# Shaping an Antibody Against a DUF732 Protein

Our target is a DUF732 domain-containing protein from Oscillatoriales: MEKNNKIRQSLTISITVILNILLSSPAQAESFENLLKTSLTPAEVEIHNIMGDEKASELARDACKSFEKGTSVEQVASQAAISLLQLNFTQEQLKTAAHYTGKVIAKGVNSFCPKHNLKLQELKL

We begin with this antibody Fv: VH: QVQLVQSGAEVKKPGSSVKVSCKASGGNFKSDAISWVRQAPGQGLEWMGGIIIIDGTINYAQKFQGRVTITADESTSTAYMELSSLRSEDTAVYYCARLRLARLFDFDIWGQGTMVTVSS VL: DIQMTQSPSTLSASVGDRVTITCRASRDVRFKLAWYQQKPGKAPKLLIYLASNLHSGVPSRFSGSGSGTEFTLTISSLQPDDFATYYCQQRDKNFRSTFGGGTKVEIK

In silico complex, binder last:
């Protein structure tokens, strides 16, 4: 019983490692962080320096979780807008932060839930 | 195209209540905020309160606190405003207006208005 | 609640004039200010949002400026369609709102 469970776990782990190597080669796949950072304007880089890589990735993954549950792109954007309006941004910072957030979501969908990419063409921030 | 269609005109007696409906068609109701704005004859616009549909936050203008109740029904895409203890000075056109939160807009779509007349 | 003081209350102007309408907030509202146009018997129309952004489909002769407590709506060259009443509106981060008293722009 226990020996068979350990064999099953070993095979599962080996298959998962092989699939990860084949599907996500570092030399052939661009990370979410790289996709995001190469797309940013200088002003958006300033917003990203405040957010940090970890919080940007968390926002992107949370957006994907919402899309998987059937939440619309407009609903996700609305919640992000409410959060941005709580911050003490200047008008230009608010516009920049809104564009930045749109890029985080778009690049997040591309990296973490690509089946939802077509939904993003309907959103204008 | 989003449209807001309001309930019809009402004539009310002092001390009674009125409940005005605002039905949204098109768009994404959950993603919106709905505000209620009134205008007495010959007067300016007066914000009464509003609801942020996605999180259910409701705010009332201080002047109307305790007399106004704002609700929404997502299943029918309809917002409601109820004003109680009506007085003659509550005679006005009552508007609902949409804020599209994702666009960081102020009120971009308005209902046609509902005339409420308070007289004995 | 924030008070919005709008001036002038009435303005007489001719076609082609440059028209300026001022709105003052009782406290700092940063840039959270909108401008509306209203014609008799009609619902208001959004012109300017976030103090200076032109709403889609609004003619470029309309512009908004200001921040903090002082805001201005400018019509660079008044047209016949622009005779109307104009309102400023502030909105705080909790979506509470206040309108100014309005400015009626009349034909001279």
């Amino acid at each position: 019983m226990e020996k068979n469970n350990k064999i099953r776990q070993s095979l599962t782990i080996s298959i998962t490692v092989i699939l990860n190597i084949l599907l996500s080669s570092p030399a052939q796949a661009e990370s979410f962080e790289n996709l995001l950072k190469t797309s940013l304007t200088p002003a958006e880089v300033e917003i990203h320096n405040i957010m940090g890589d970890e919080k940007a990735s968390e926002l992107a993954r949370d957006a994907c979780k919402s899309f998987e549950k059937g939440t619309s792109v407009e609903q996700v954007a609305s919640q992000a807008a409410i959060s941005l309006l709580q911050l003490n941004f200047t008008q230009e910072q608010l516009k920049t932060a809104a564009h930045y957030t749109g890029k985080v979501i778009a690049k997040g969908v591309n990296s973490f839930c690509p089946k939802h990419n077509l939904k993003l063409q309907e959103l204008k921030l | 195209q989003v449209q807001l269609v309001q309930s019809g005109a009402e004539v009310k007696k002092p001390g009674s209540s009125v409940k005005v409906s605002c039905k949204a068609s098109g768009g994404n109701f959950k993603s919106d905020a709905i505000s209620w704005v009134r205008q007495a004859p010959g007067q300016g616009l007066e914000w009464m309160g509003g609801i942020i549909i996605i999180d259910g936050t409701i705010n009332y203008a201080q002047k109307f606190q305790g007399r106004v109740t704002i609700t929404a029904d997502e299943s029918t895409s309809t917002a409601y405003m109820e004003l109680s203890s009506l007085r003659s000075e509550d005679t006005a056109v009552y508007y609902c207006a949409r804020l599209r939160l994702a666009r960081l807009f102020d009120f971009d779509i308005w209902g046609q208005g509902t005339m409420v007349t308070v007289s004995s | 609640d924030i008070q919005m003081t709008q001036s002038p209350s009435t303005l007489s102007a001719s076609v082609g004039d440059r028209v300026t309408i001022t709105c003052r907030a009782s406290r700092d509202v940063r840039f959270k200010l909108a401008w509306y146009q209203q014609k008799p018997g009609k619902a208001p129309k959004l012109l300017i949002y976030l103090a200076s952004n032109l709403h889609s489909g609004v003619p470029s002769r309309f512009s908004g400026s200001g921040s903090g407590t002082e805001f201005t709506l400018t019509i660079s060259s008044l047209q016949p369609d622009d005779f109307a009443t104009y309102y400023c509106q502030q909105r705080d981060k909790n979506f509470r709102s206040t309108f100014g008293g309005g400015t009626k722009v009349e034909i001279k």

The site is a mostly helical stretch of the target, roughly Ser72 to Lys95. Glu74 and Gln75 lie at one end, Gln91 and Lys95 at the other, and between them is a hydrophobic patch of Ala81, Ile82, Leu85 and Leu94.

Every structure and binding outcome here is predicted by computer, and none is measured. Residues are numbered sequentially along each chain, without an antibody numbering scheme.

## The hydrophobic patch

We start with heavy-chain L104V, in CDR-H3, where the leucine rests against target Ala81, Leu85 and Leu94. This substitution seems to diminish predicted affinity sharply, so we keep leucine. The mutant cannot be placed reliably on the target, which leaves no new contacts to inspect. Valine is shorter and branches closer to the backbone, so it probably fits the patch poorly.

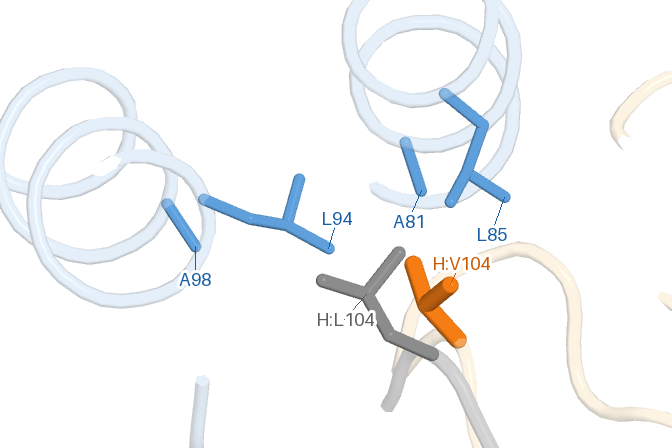
Heavy-chain L104V is laid onto the earlier pose, with the old side chain gray, the new one orange, and target Ala81, Leu85, Leu94 and Ala98 blue. Here and below, any dashes link polar atoms that lie close in one sampled model; the text follows the consensus of the predictions, so the two can differ.

Now take light-chain K32Y, in CDR-L1, where the lysine hydrogen-bonds to the backbone of target Leu85. Compared with the parent sequence, our best design so far, this mutant shows a large gain in predicted affinity, and we carry it forward. Tyr32 lies against Leu85, and covering that leucine with a ring plausibly outweighs losing the lysine's hydrogen bond and two others elsewhere.

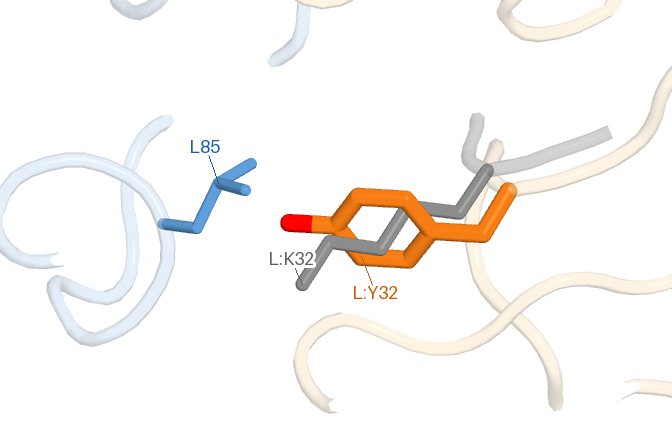
Light-chain K32Y is shown beside target Leu85.

## CDR-H3 and the target's C-terminus

Next comes heavy-chain R103E, replacing an arginine that hydrogen-bonds to the backbone of target Leu125. Relative to the parent sequence, modelled binding deteriorates, and we set the mutant aside. Glu103 only grazes target Thr12, while heavy-chain Ala102 gains a backbone hydrogen bond to target Ile13. Reversing the charge may cost the loop its hold on the target's C-terminus.

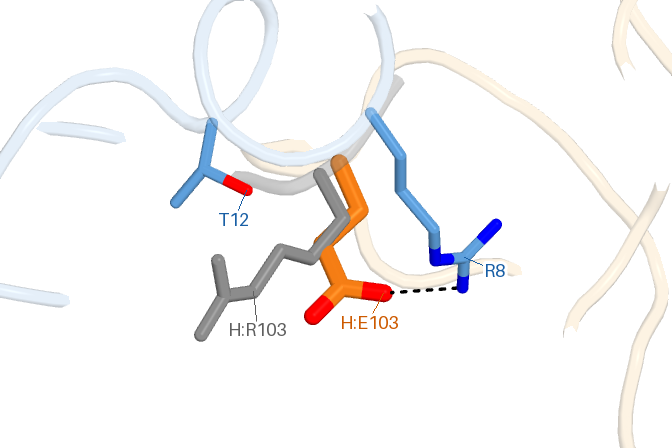
Heavy-chain R103E is shown near target Arg8 and Thr12, with the old binder laid onto the new pose.

Heavy-chain R103K/F105E changes that same arginine, along with a phenylalanine that has no steady partner on the target. The pair seems to enhance predicted affinity and joins the parent sequence. Lys103 rests against target Leu125, while Glu105 also finds no lasting partner. Keeping a positive charge at 103 may help, but the contacts don't explain the gain, and we can't credit either substitution alone.

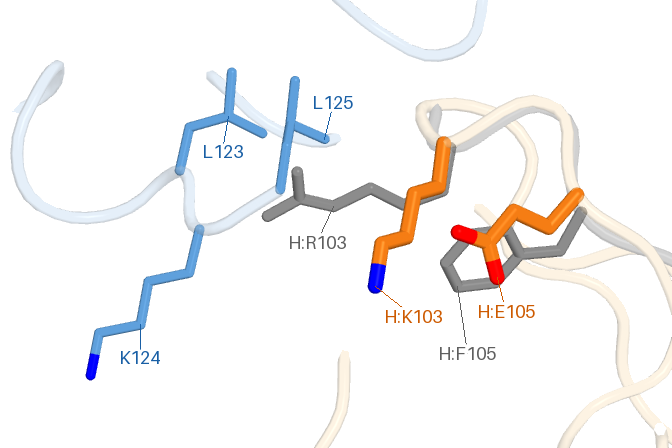
Heavy-chain R103K/F105E is shown with target Leu123, Lys124 and Leu125.

Consider heavy-chain R100S/A102L. Arg100 makes a salt bridge with target Glu74 and a hydrogen bond to the backbone of target Lys124, while Ala102 touches target Ala77. Against the parent sequence, this mutant shows a loss of computed affinity, so neither substitution stays. Ser100 makes no steady contact, and Leu102 reaches both Glu74 and Ala77. Serine may be too short, or leucine may nudge the loop aside, since heavy-chain Leu104 also loses target Leu94.

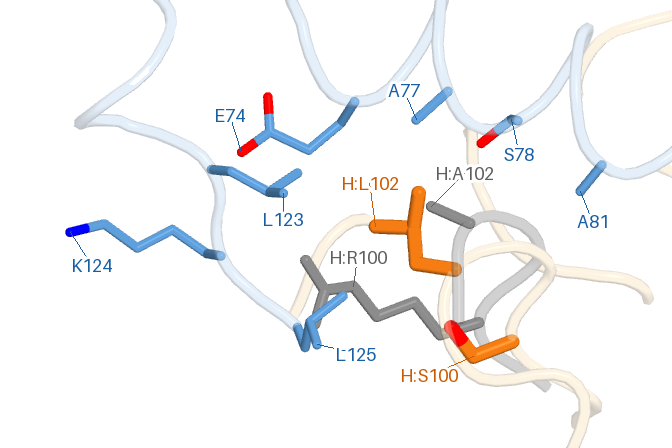
Heavy-chain R100S/A102L is shown with target residues including Glu74, Ala77 and Lys124.

## Along the helices to Gln91

In heavy-chain I54S/L104V, we replace the CDR-H2 isoleucine that touches target Gln75, plus the leucine on the hydrophobic patch. Predicted binding deteriorates badly, and the parent sequence stands. Again, no reliable pose emerges. L104V does this much on its own, so we learn little about Ser54.

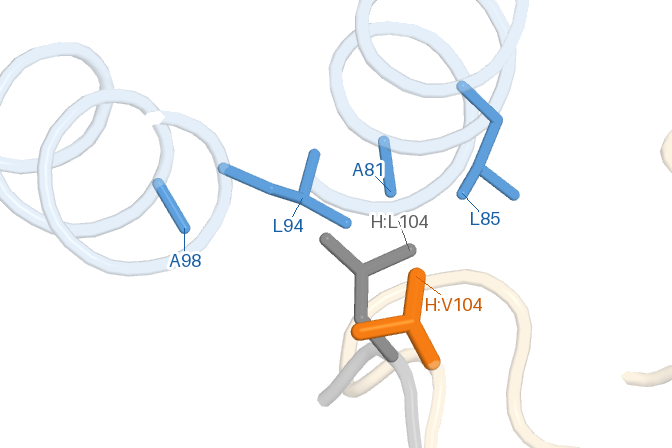
Heavy-chain L104V is laid onto the earlier pose beside target Ala81, Leu85, Leu94 and Ala98.

The next mutant is heavy-chain L101I/light-chain S52N. Leu101, in CDR-H3, touches target Ser78 and Ile82, and Ser52, in CDR-L2, hydrogen-bonds to target Gln91. Together these substitutions seem to enhance modelled affinity, and both go forward. Ile101 and Asn52 keep the same partners. A subtly better fit is possible, but the contacts don't tell us why the pair helps or which member matters.

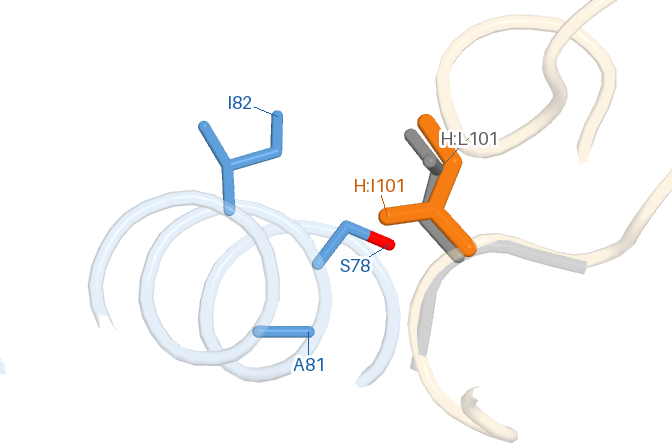
Heavy-chain L101I is shown with target Ser78, Ala81 and Ile82.

What about light-chain L50W/K93W? Leu50, in CDR-L2, hydrogen-bonds through its backbone to target Gln91, and Lys93, in CDR-L3, lies against target Leu85 and Gln86. The mutant shows essentially no change in predicted affinity, so we keep the parent sequence. Trp50 retains the backbone bond and spreads over target Gln91, Leu94 and Lys95, while Trp93 keeps the lysine's partners. Heavy-chain Leu104 loses touch with Leu94, so the added contact may simply be a trade.

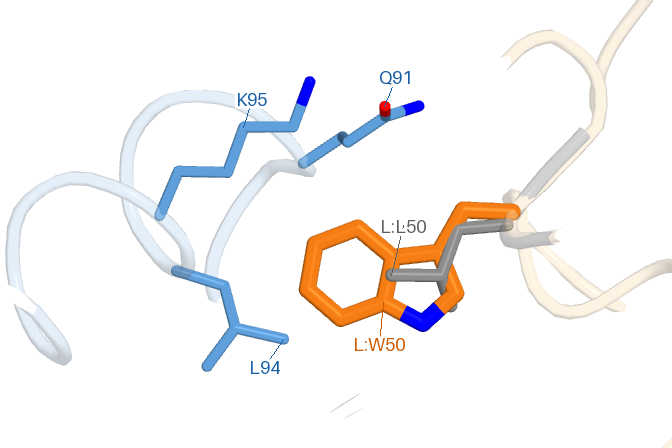
Light-chain L50W is shown with target Gln91, Leu94 and Lys95.

## Around Glu74

Heavy-chain S31I/L104V changes a CDR-H1 serine that touches target Glu74, together with the leucine on the patch. Relative to the parent sequence, computed binding deteriorates steeply, and we discard the pair. Ile31 reaches target Glu74, Gln75 and Ser78, but Val104 only brushes Leu85 and Leu94, consistent with valine being too short. Heavy-chain Asn28 also loses its contacts, and heavy-chain Arg100 its salt bridge. With L104V present, we can't judge Ile31 separately.

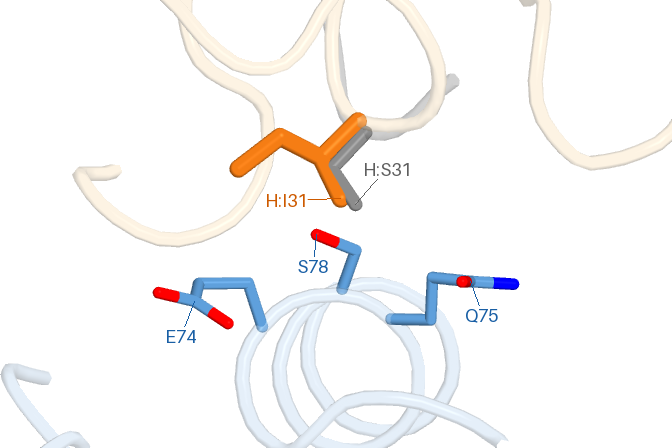
Heavy-chain S31I is shown with target Glu74, Gln75 and Ser78.

Heavy-chain S31Q/light-chain K93W revisits the serine on target Glu74 and the lysine on target Leu85 and Gln86. This combination seems to diminish predicted affinity greatly, and it is dropped. Both new residues keep the old partners, but heavy-chain Asn28 loses its hydrogen bond to target Ser72. That bond also disappears with Ile31, so a larger residue here may disturb CDR-H1. Since K93W is tolerated alongside L50W, suspicion falls on Gln31, though no mutant isolates it.

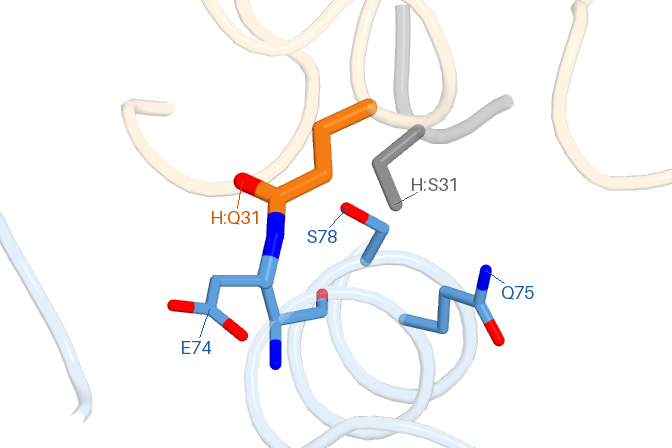
Heavy-chain S31Q is shown with target Glu74, Gln75 and Ser78.

Now heavy-chain R100F replaces the arginine that forms the salt bridge with target Glu74. Compared with the parent sequence, the mutant shows about the same modelled affinity, and arginine stays. Phe100 leans against Glu74, while CDR-H1 gains contacts with target Gln75 and Ser78. The salt bridge appears dispensable when a large side chain and nearby contacts make up for it.

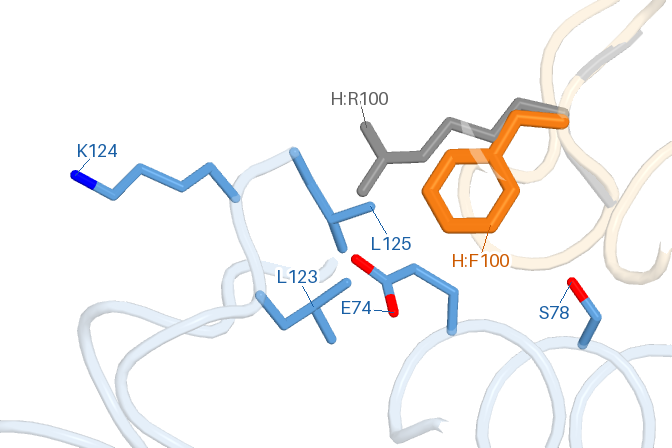
Heavy-chain R100F is shown near target Glu74, Ser78 and Leu123 to Leu125, with the old binder laid onto the new pose.

In heavy-chain R100K/light-chain Y32R, we change that bridging arginine and the tyrosine covering target Leu85. Predicted binding deteriorates, so the parent sequence remains. Lys100 preserves the salt bridge, but Arg32 makes no steady contact. The missing ring is the likelier cause, which agrees with tyrosine's advantage over lysine at that position.

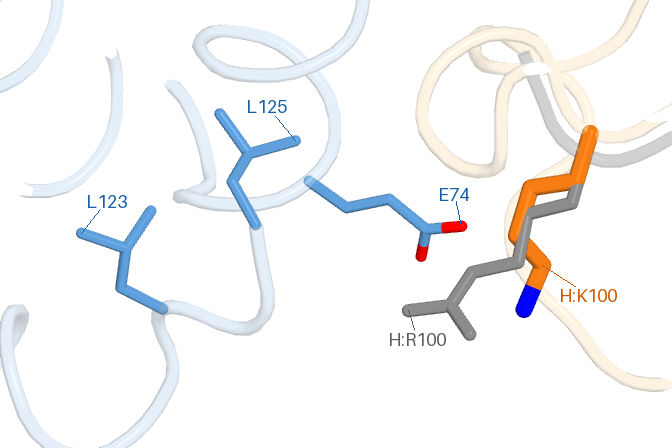
Heavy-chain R100K is shown with target Glu74, Leu123 and Leu125.

## The rim and centre of the site

Turn to heavy-chain D55E/light-chain L50E. Asp55, in CDR-H2, just skims target Ile82, and Leu50 makes its backbone hydrogen bond to target Gln91. The pair seems to leave computed affinity intact, and we don't carry it forward. Glu55 settles against Ile82, though heavy-chain Leu104 loses target Leu94. Glu50 keeps the bond to Gln91, as tryptophan does, and this reliance on the backbone may explain why such different side chains are tolerated.

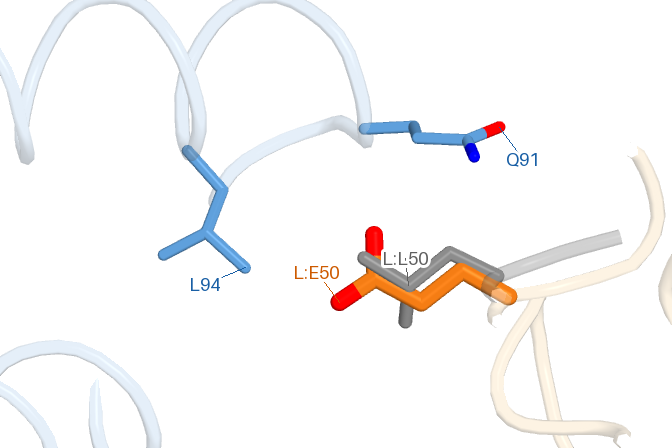
Light-chain L50E is shown with target Gln91 and Leu94.

Heavy-chain A102Y/L104I replaces the alanine on target Ala77 and the leucine on target Ala81, Leu85 and Leu94. Against the parent sequence, this mutant shows a large loss of predicted affinity, and we leave it behind. Tyr102 reaches target Glu74, Ala77, Leu123 and Leu125, yet Ile104 misses Leu85 and heavy-chain Arg100 loses its salt bridge. Tyrosine may crowd the loop, or isoleucine, branched like valine, may fit the patch poorly. We can't separate the two.

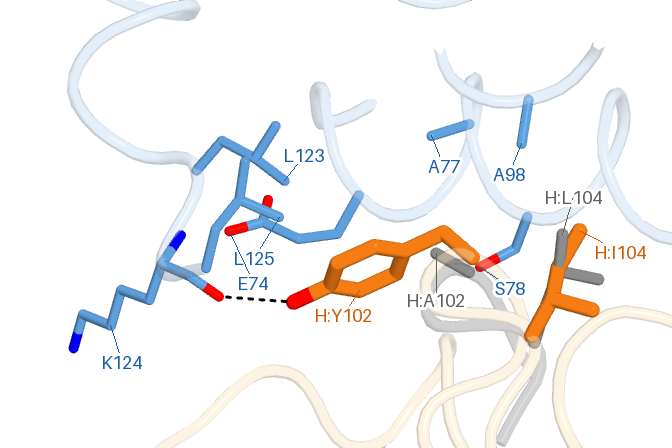
Heavy-chain A102Y/L104I is shown with target residues including Glu74, Ala77, Leu123 and Leu125.

## The whole interface

Our best design carries heavy-chain L101I/R103K/F105E and light-chain K32Y/S52N. It is predicted to bind far better than the starting antibody, with a confidently modelled interface.

Here is its sequence: VH: QVQLVQSGAEVKKPGSSVKVSCKASGGNFKSDAISWVRQAPGQGLEWMGGIIIIDGTINYAQKFQGRVTITADESTSTAYMELSSLRSEDTAVYYCARLRIAKLEDFDIWGQGTMVTVSS VL: DIQMTQSPSTLSASVGDRVTITCRASRDVRFYLAWYQQKPGKAPKLLIYLANNLHSGVPSRFSGSGSGTEFTLTISSLQPDDFATYYCQQRDKNFRSTFGGGTKVEIK

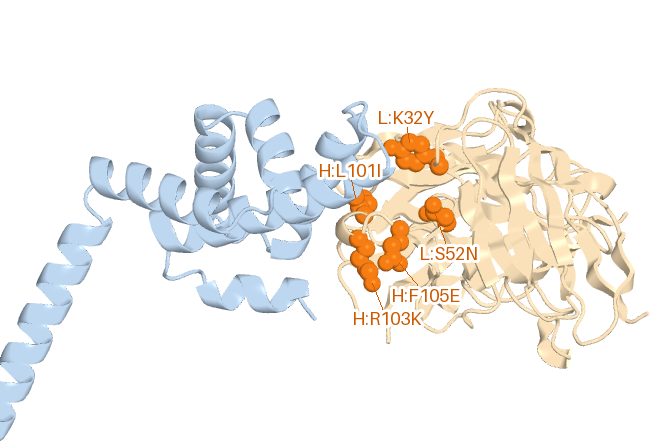
The final complex shows the target in pale blue and the binder in pale orange, with side chains that differ from the start as orange spheres.

So what does this target want? Above all, the predictions favor covering the patch around target Leu85, with leucine at heavy-chain 104 and tyrosine at light-chain 32. Single substitutions support both choices. They also favor heavy-chain Ile101 with light-chain Asn52, and heavy-chain Lys103 with Glu105, though we know these only as pairs.

There is room to vary heavy-chain 100, where arginine or phenylalanine can meet target Glu74, and apparently light-chain 50, which holds target Gln91 through its backbone.

The predictions lean toward small residues at heavy-chain 31 and 102, although that evidence comes from double mutants. They argue against glutamate at heavy-chain 103, lysine or arginine at light-chain 32, and especially valine, and possibly isoleucine, at heavy-chain 104.